Client: The target is the UPF0235 protein AJ81_00340 from Thermotogaceae: MARVRIKVNPGARHESIEVMGDGTIKVGVTAPAVEGKANDAVCELLAKRLSLRKSDVKIVAGKTSKLKQMELPLSLEEIYRRLNRPPESRVVK

The starting binder is a nanobody, numbered sequentially rather than by an antibody scheme: QVQLVESGGGLVQPGGSLRLSCAASGFTLSKYAMTWVRQAPGKGPEWIAVIFATGYILRTDSTKGRFTISRDNAKNTLYLQMTSLKPEDTALYYCAKLGSSLTTVEYRGPGTQVTVSS

Predicted starting complex, target first:
Amino acid sequence: MARVRIKVNPGARHESIEVMGDGTIKVGVTAPAVEGKANDAVCELLAKRLSLRKSDVKIVAGKTSKLKQMELPLSLEEIYRRLNRPPESRVVK
Amino acid sequence: QVQLVESGGGLVQPGGSLRLSCAASGFTLSKYAMTWVRQAPGKGPEWIAVIFATGYILRTDSTKGRFTISRDNAKNTLYLQMTSLKPEDTALYYCAKLGSSLTTVEYRGPGTQVTVSS
């Protein structure tokens, strides 16, 4: 079991998942920020991307906040590995 | 002005060890995710390990735990400890400063050559 910090962008134009350098996972969902709809969409998206059952994906803090903590039946290493993150090189100099 | 300068490469026999250093200037290294990447002749770049701003470490499976990323925040320096070196580890190794996202390289150094040969 690992806890991971999530930042939710509800009402986004398309779904997205992005791992940030501080370990936060930024999640965009198309669902609006209304009555847990965004929360449900986040759980569904993460379950799909992590190959977990939706029941295994739990918001354990921040249910009414864009900044949430989630508990997952995976190690942090496995979570980050499964989130499909090869670096894209954009050389600034 | 951001600058990354790698050192510690060279010629080493199979089974040997090297420690690469990456001296950073122009930014506080511990505030950003940092990575080591290698590029072998005729191959695309291959990431080796990432150290998150928090200090959490993620490593590639391909090196089978032989390489360890670390940092010394007081010296603003990133390290790669390499052990049990093999000829297939021969490559140019460079460090890179990642942006807010782990998918974006903002700056990289010129690299240091590691050659593993008997």
């Amino acid at each position: 079991m690992a806890r991971v910090r999530i930042k939710v962008n509800p009402g986004a134009r398309h779904e997205s998942i992005e791992v940030m350098g501080d370990g936060t996972i930024k999640v965009g969902v198309t669902a609006p920020a209304v009555e847990g709809k965004a929360n449900d969409a986040v759980c569904e998206l993460l379950a799909k991307r992590l190959s977990l059952r939706k029941s295994d994906v739990k918001i354990v803090a921040g249910k009414t906040s864009k900044l949430k903590q989630m508990e997952l039946p995976l190690s942090l290493e496995e979570i980050y590995r499964r989130l499909n993150r090869p670096p894209e090189s954009r050389v600034v100099k | 002005q951001v600058q990354l300068v790698e050192s510690g490469g060279g010629l080493v026999q199979p089974g040997g060890s090297l420690r690469l250093s990456c001296a950073a200037s122009g930014f506080t290294l511990s505030k950003y995710a940092m990575t080591w990447v290698r590029q072998a002749p005729g191959k695309g770049p291959e990431w080796i390990a990432v150290i998150f701003a928090t200090g959490y470490i993620l490593r590639t499976d391909s090196t089978k735990g032989r390489f360890t990323i670390s940092r010394d925040n007081a010296k603003n320096t990133l390290y790669l400890q390499m052990t049990s070196l093999k000829p297939e580890d021969t490559a140019l190794y460079y460090c890179a400063k990642l942006g807010s996202s782990l998918t974006t390289v903002e700056y990289r150094g010129p690299g240091t050559q590691v050659t593993v040969s008997s």

What is the site like?

Consultant: The target offers a stretch of strand and loop from I17 to G23, a helix carrying L76, E77, E78, Y80 and R81, and a loop with N84, P87 and R90. The starting nanobody has no reliable placement on it. All structures and binding effects here are model predictions, so experiments might show something different.

Client: The first mutant is L58G/E106D, in CDR2 and CDR3, with no starting contacts to go on. Briefly: its effect on predicted binding?

Consultant: It impairs it. The binder still has no clear placement, so contacts cannot explain why. The starting design remains the current lead.

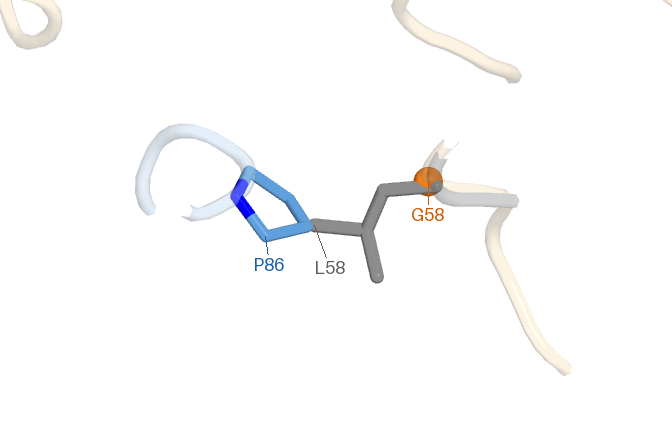
L58G near target P86, with the old binder laid onto the new pose, the old side chain gray, the new one orange and the target blue. Throughout, dashed lines are the polar contacts of just the one model drawn; the discussion ignores those that don't recur across predictions.

Client: L98F enlarges a CDR3 residue, again with no known contacts. Is weaker binding predicted than for the current lead?

Consultant: No, better binding is predicted, and L98F is carried forward. The binder now takes a definite pose, although F98 makes no consistent target contact. The ring may help indirectly, by supporting the shape of CDR3.

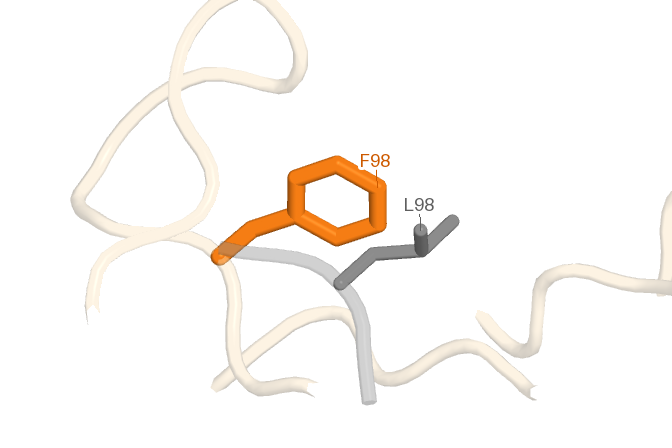
L98F, with no target residue close enough to draw.

Client: Binder L58 rests against target E77 and R81, while V105 in CDR3 has no regular partner. Does L58V/V105I leave predicted binding unchanged?

Consultant: No, it goes up, and both mutations stay. V58 keeps those contacts and adds target Y80, while I105 grazes target R90 and V92. Binder W47 now meets target R81 and binder F52 meets target G21, though binder D61 loses its salt bridge to R81. Compact valine may fit the helix better, but either mutation could be responsible.

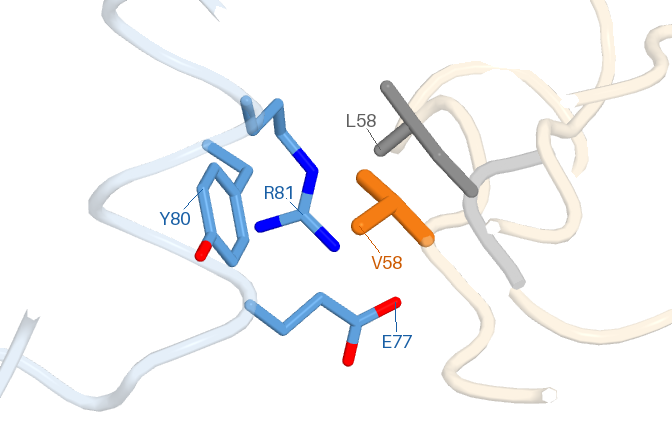
L58V with target E77, Y80 and R81.

Client: Y107 in CDR3 lies against target K93. Is modelled binding worse or better with Y107P?

Consultant: Far worse, and the pose becomes uncertain. Proline removes the aromatic ring and restricts the backbone, either of which could unsettle the loop.

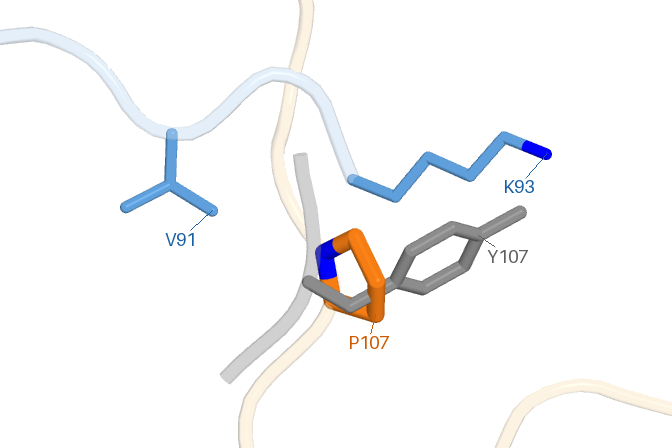
Y107P laid onto the earlier pose, with target V91 and K93.

Client: In CDR3, T103 hydrogen-bonds to target E18, and E106 brushes target V92. Does T103R/E106D retain less predicted affinity than the current lead?

Consultant: Yes, it retains less. R103 bonds to the backbone of target I17 instead, and D106 skims target V92 and K93. Binder W47 trades target R81 for P86. Despite its charge, arginine forms no salt bridge with E18, perhaps because it is too long, but its effect is not isolated.

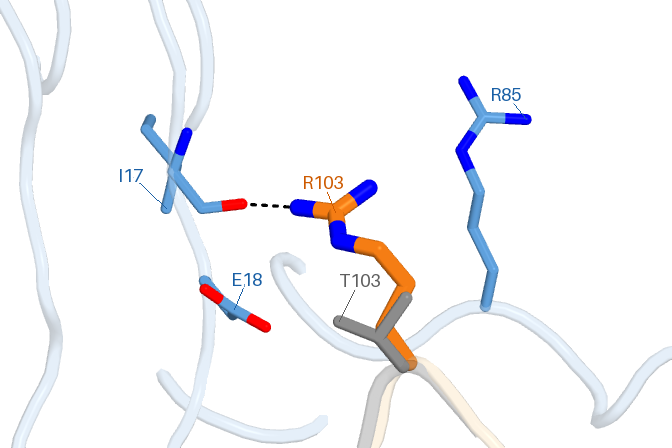
T103R with target I17, E18 and R85.

Client: Binder V58 sits among target E77, Y80 and R81. Briefly: V58W and computed binding?

Consultant: It impairs it greatly, leaving no dependable pose. A space that accepts valine or leucine is probably too tight for tryptophan.

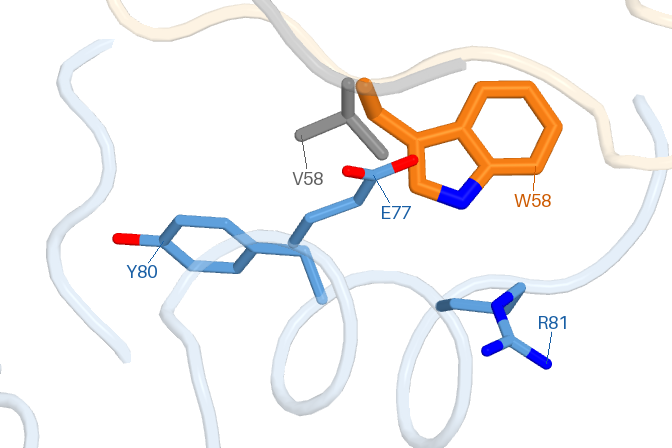
V58W with target E77, Y80 and R81.

Client: F52 in CDR2 touches target V19, G21, G23 and Y80, and binder Y107 touches target K93. Would F52I/Y107G be expected to bind less well than the current lead?

Consultant: Yes, much weaker binding is expected, with no clear placement. Two aromatic rings disappear together. The earlier proline result makes losing Y107 a plausible cause, but isoleucine could also fit poorly at 52.

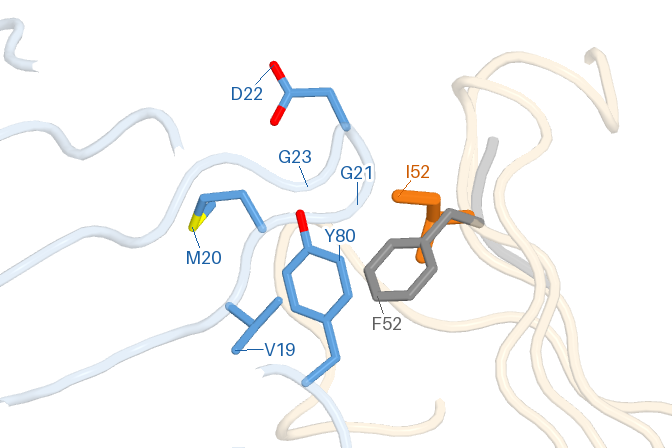
F52I with target V19 through G23 and Y80.

Client: Y56 in CDR2 lies across target L76, E77 and Y80 and hydrogen-bonds to the E77 backbone. Does Y56F leave expected binding unchanged?

Consultant: No, it rises sharply, making this the current lead. F56 keeps all three packing partners without the hydrogen bond. Binder D61 regains its salt bridge to target R81, though it also nears the like-charged target E78. A partly buried hydroxyl can cost more in lost hydration than its bond repays, and removing it may let the ring settle better.

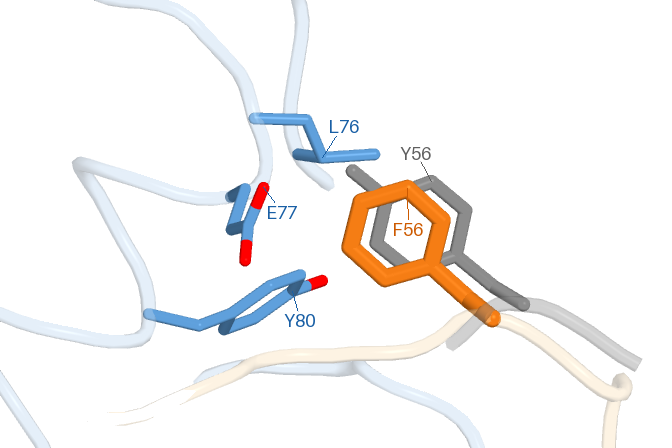
Y56F with target L76, E77 and Y80.

Client: F56V/T104I replaces that ring on the helix, plus a CDR3 threonine with no lasting contact. Is predicted binding worse or better?

Consultant: Far worse. V56 reaches only target Y80, and binder W47 loses target R81. Binder I104 packs against target V92, and binder I105 gains a backbone bond to it, but these do not compensate. Valine is probably too small to cover the helix, though the mutations are not separated.

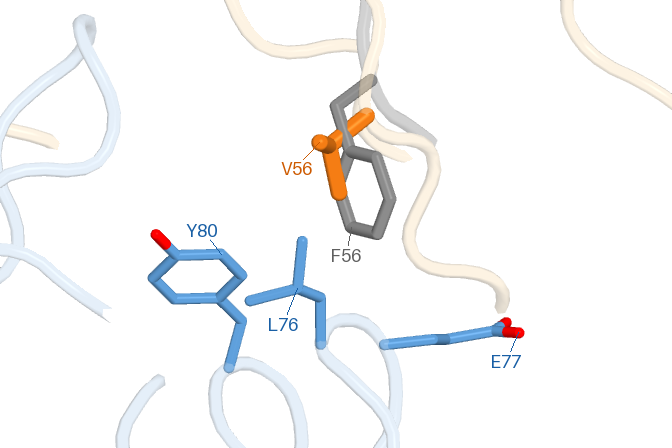
F56V with target L76, E77 and Y80.

Client: L102 in CDR3 packs against target V19 and pairs with its backbone, while binder T103 bonds to target E18. Does L102H/T103K retain less modelled affinity than the current lead?

Consultant: Yes, far less, and no reliable pose remains. Polar histidine may disturb the pairing along the target strand, lysine may be too long for 103, or both.

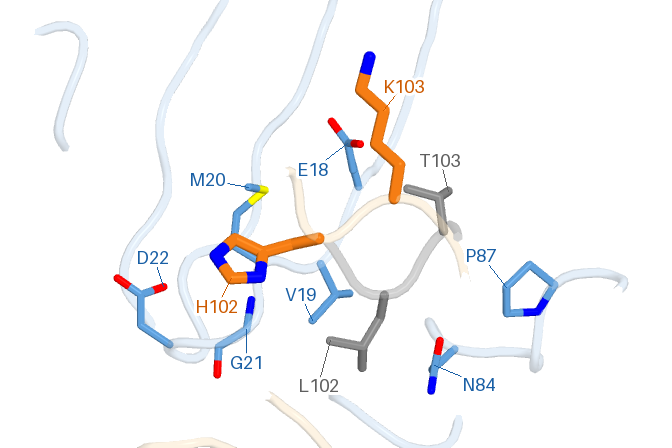
L102H/T103K laid onto the earlier pose, with target E18 through D22, N84 and P87.

Client: Neither F98 nor T104 in CDR3 consistently touches the target. Briefly: F98G/T104N and predicted binding?

Consultant: It impairs it severely. The new residues make no regular contacts either, but the binder shifts. Its A33 now meets target G21, while its A53 loses a backbone bond to G21 and its R59 loses a salt bridge to target E77. That fits a structural role for F98, although T104N may contribute.

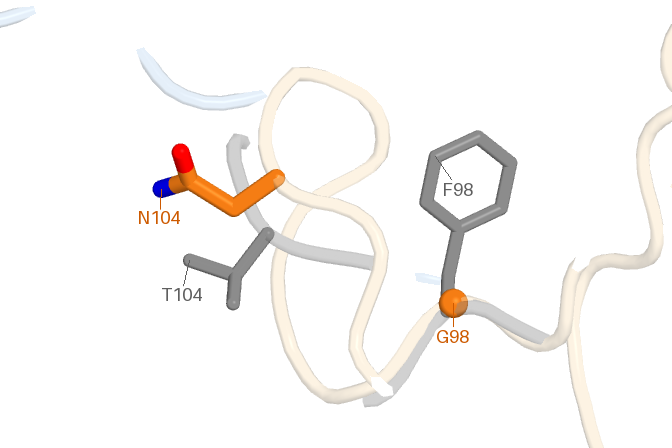
F98G/T104N with the old binder laid onto the new pose and no target residue close enough to draw.

Client: Binder F56 covers target L76, E77 and Y80. S101 in CDR3 hydrogen-bonds to target E18 and touches target M20. Would weaker binding be expected from F56R/S101G?

Consultant: Yes, far weaker binding is predicted, and the placement becomes unclear. Arginine puts a charge on a largely hydrophobic patch, while glycine removes a hydroxyl and loosens the backbone. Either could explain it.

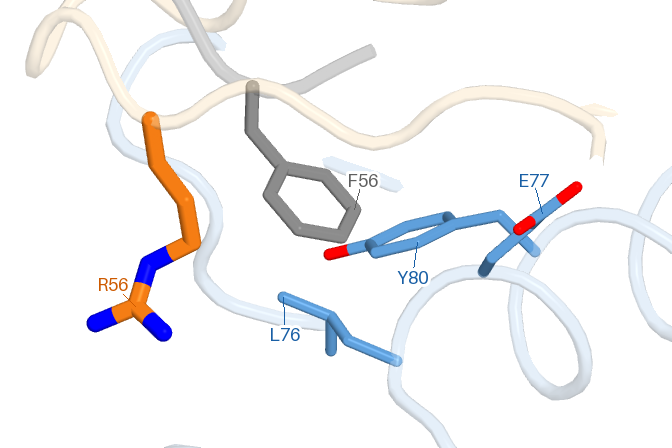
F56R with target L76, E77 and Y80.

Client: R59 in CDR2 has backbone hydrogen bonds to target E77 and R81, plus the salt bridge to E77. Does R59G leave computed binding unchanged?

Consultant: No, it drops steeply. The backbone bonds survive, but the salt bridge goes, and binder D61 loses its packing and salt bridge with target R81. The arginine side chain seems to hold a wider charged network together.

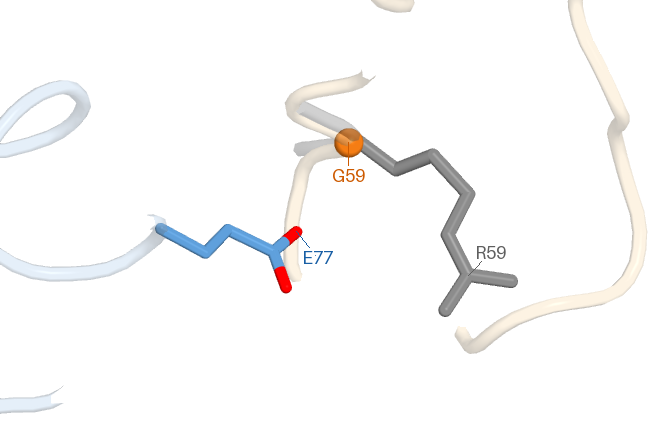
R59G near target E77, with the old binder laid onto the new pose.

Client: Binder T103 bonds to target E18, and binder E106 now just grazes target V91. Is predicted binding worse or better with T103N/E106D?

Consultant: Better, and both join the current lead. N103 rests against E18 without the hydrogen bond, and D106 has no persistent contact, so contacts do not explain the gain. E106D also appears in two poorer mutants, which hints at asparagine as the cause, but those have different backgrounds.

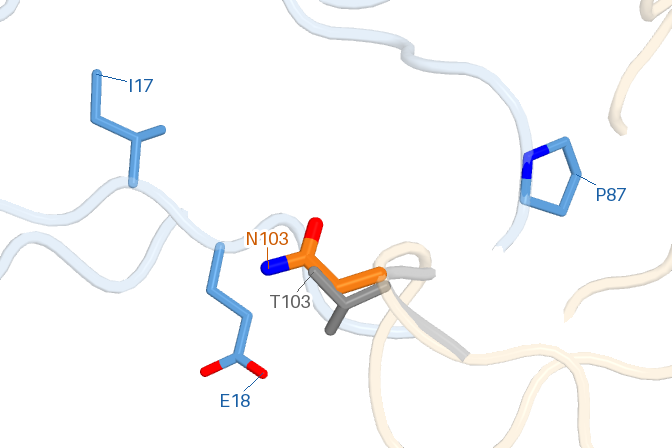
T103N with target I17, E18 and P87.

Client: Binder F52 contacts target V19, G21, G23 and Y80, and S100 in CDR3 pairs backbones with G21. Does F52L/S100D retain less expected affinity than the current lead?

Consultant: No, it retains about the same, and the current lead stays. L52 touches only Y80, and binder V58 loses target E77. D100 keeps the bond to G21, presumably because that bond needs no particular side chain.

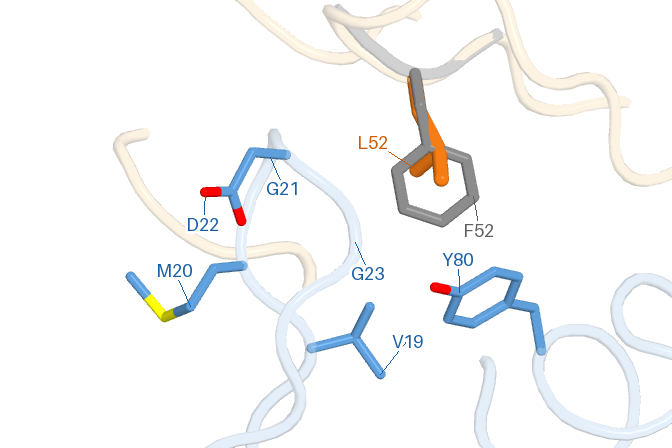
F52L with target V19 through G23 and Y80.

Client: I105 in CDR3 makes only glancing contact with target R90. Briefly: I105D and modelled binding?

Consultant: It impairs it badly, leaving no settled pose despite the nearby positive charge. The isoleucine may provide hydrophobic support for CDR3 that aspartate cannot.

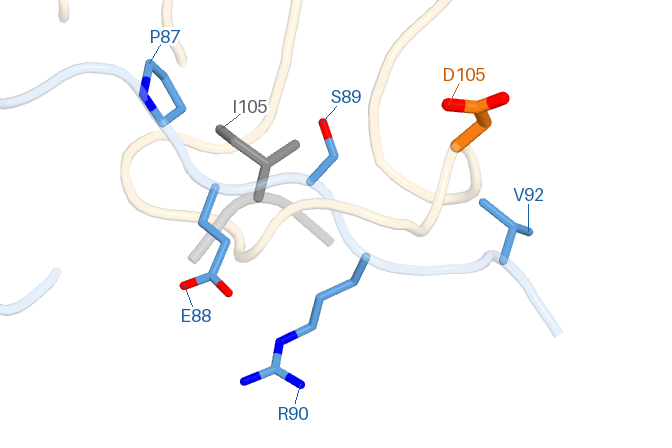
I105D laid onto the earlier pose, with target P87 through R90 and V92.

Client: Take F52L alone, replacing the ring that spans target V19, G21, G23 and Y80. Is weaker binding predicted than for the current lead?

Consultant: No, comparable binding is predicted, and the mutation is not kept. Again L52 touches only Y80, and binder V58 loses target E77. The ring's extra contacts appear dispensable, and S100D seems to make little difference alongside F52L.

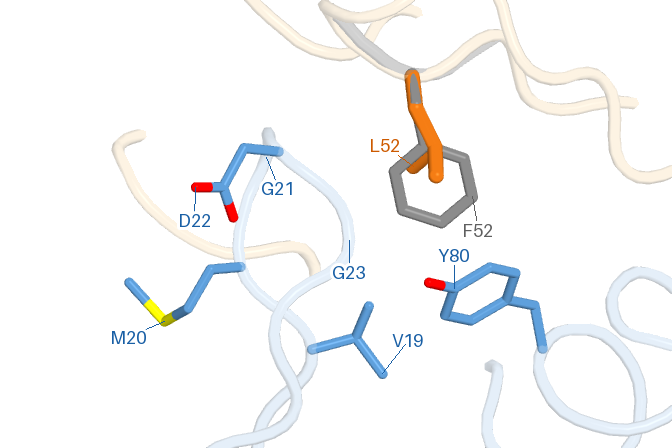
F52L alone, with target V19 through G23 and Y80.

Client: Which design comes out best overall?

Consultant: The one carrying Y56F/L58V/L98F/T103N/V105I/E106D, which has a confidently modelled interface and is predicted to bind far better than the start. Its sequence is: QVQLVESGGGLVQPGGSLRLSCAASGFTLSKYAMTWVRQAPGKGPEWIAVIFATGFIVRTDSTKGRFTISRDNAKNTLYLQMTSLKPEDTALYYCAKFGSSLNTIDYRGPGTQVTVSS

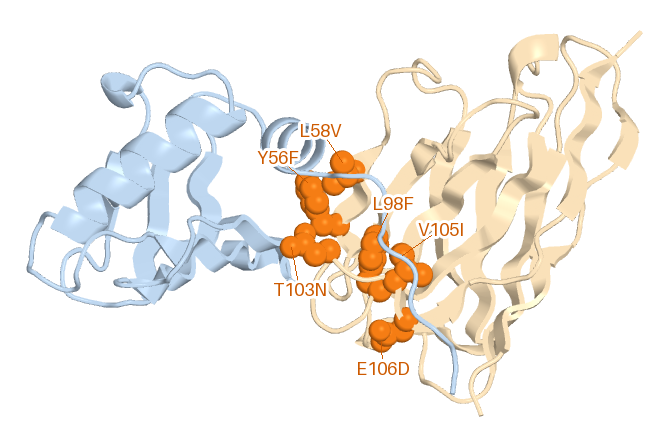
The whole final complex, with the target pale blue, the binder pale orange and side chains that differ from the start as orange spheres.

Client: So what does this target want from a binder?

Consultant: Against the target helix, the predictions favor well-fitted hydrophobic side chains: phenylalanine at binder position 56, a modest one such as valine at 58, and phenylalanine or leucine at 52. Beside them, binder R59 and D61 pair with target E77 and R81 respectively. Framework W47 rests on target R81 and N84, and framework V37 on target P87.

Along the target strand, they favor backbone pairing, from binder A53 and S100 to target G21 and from binder L102 to target V19. Small polar residues, binder S101 and N103, meet target E18. They also favor phenylalanine at binder 98 and a hydrophobic residue at 105, probably to support CDR3.

In the binder, they argue against great bulk at 58, glycine at 59, aspartate at 105 and proline at 107. With less certainty, because those mutations come in pairs, they also disfavor small or charged residues at 56, glycine at 98, histidine at 102 and long positive side chains at 103.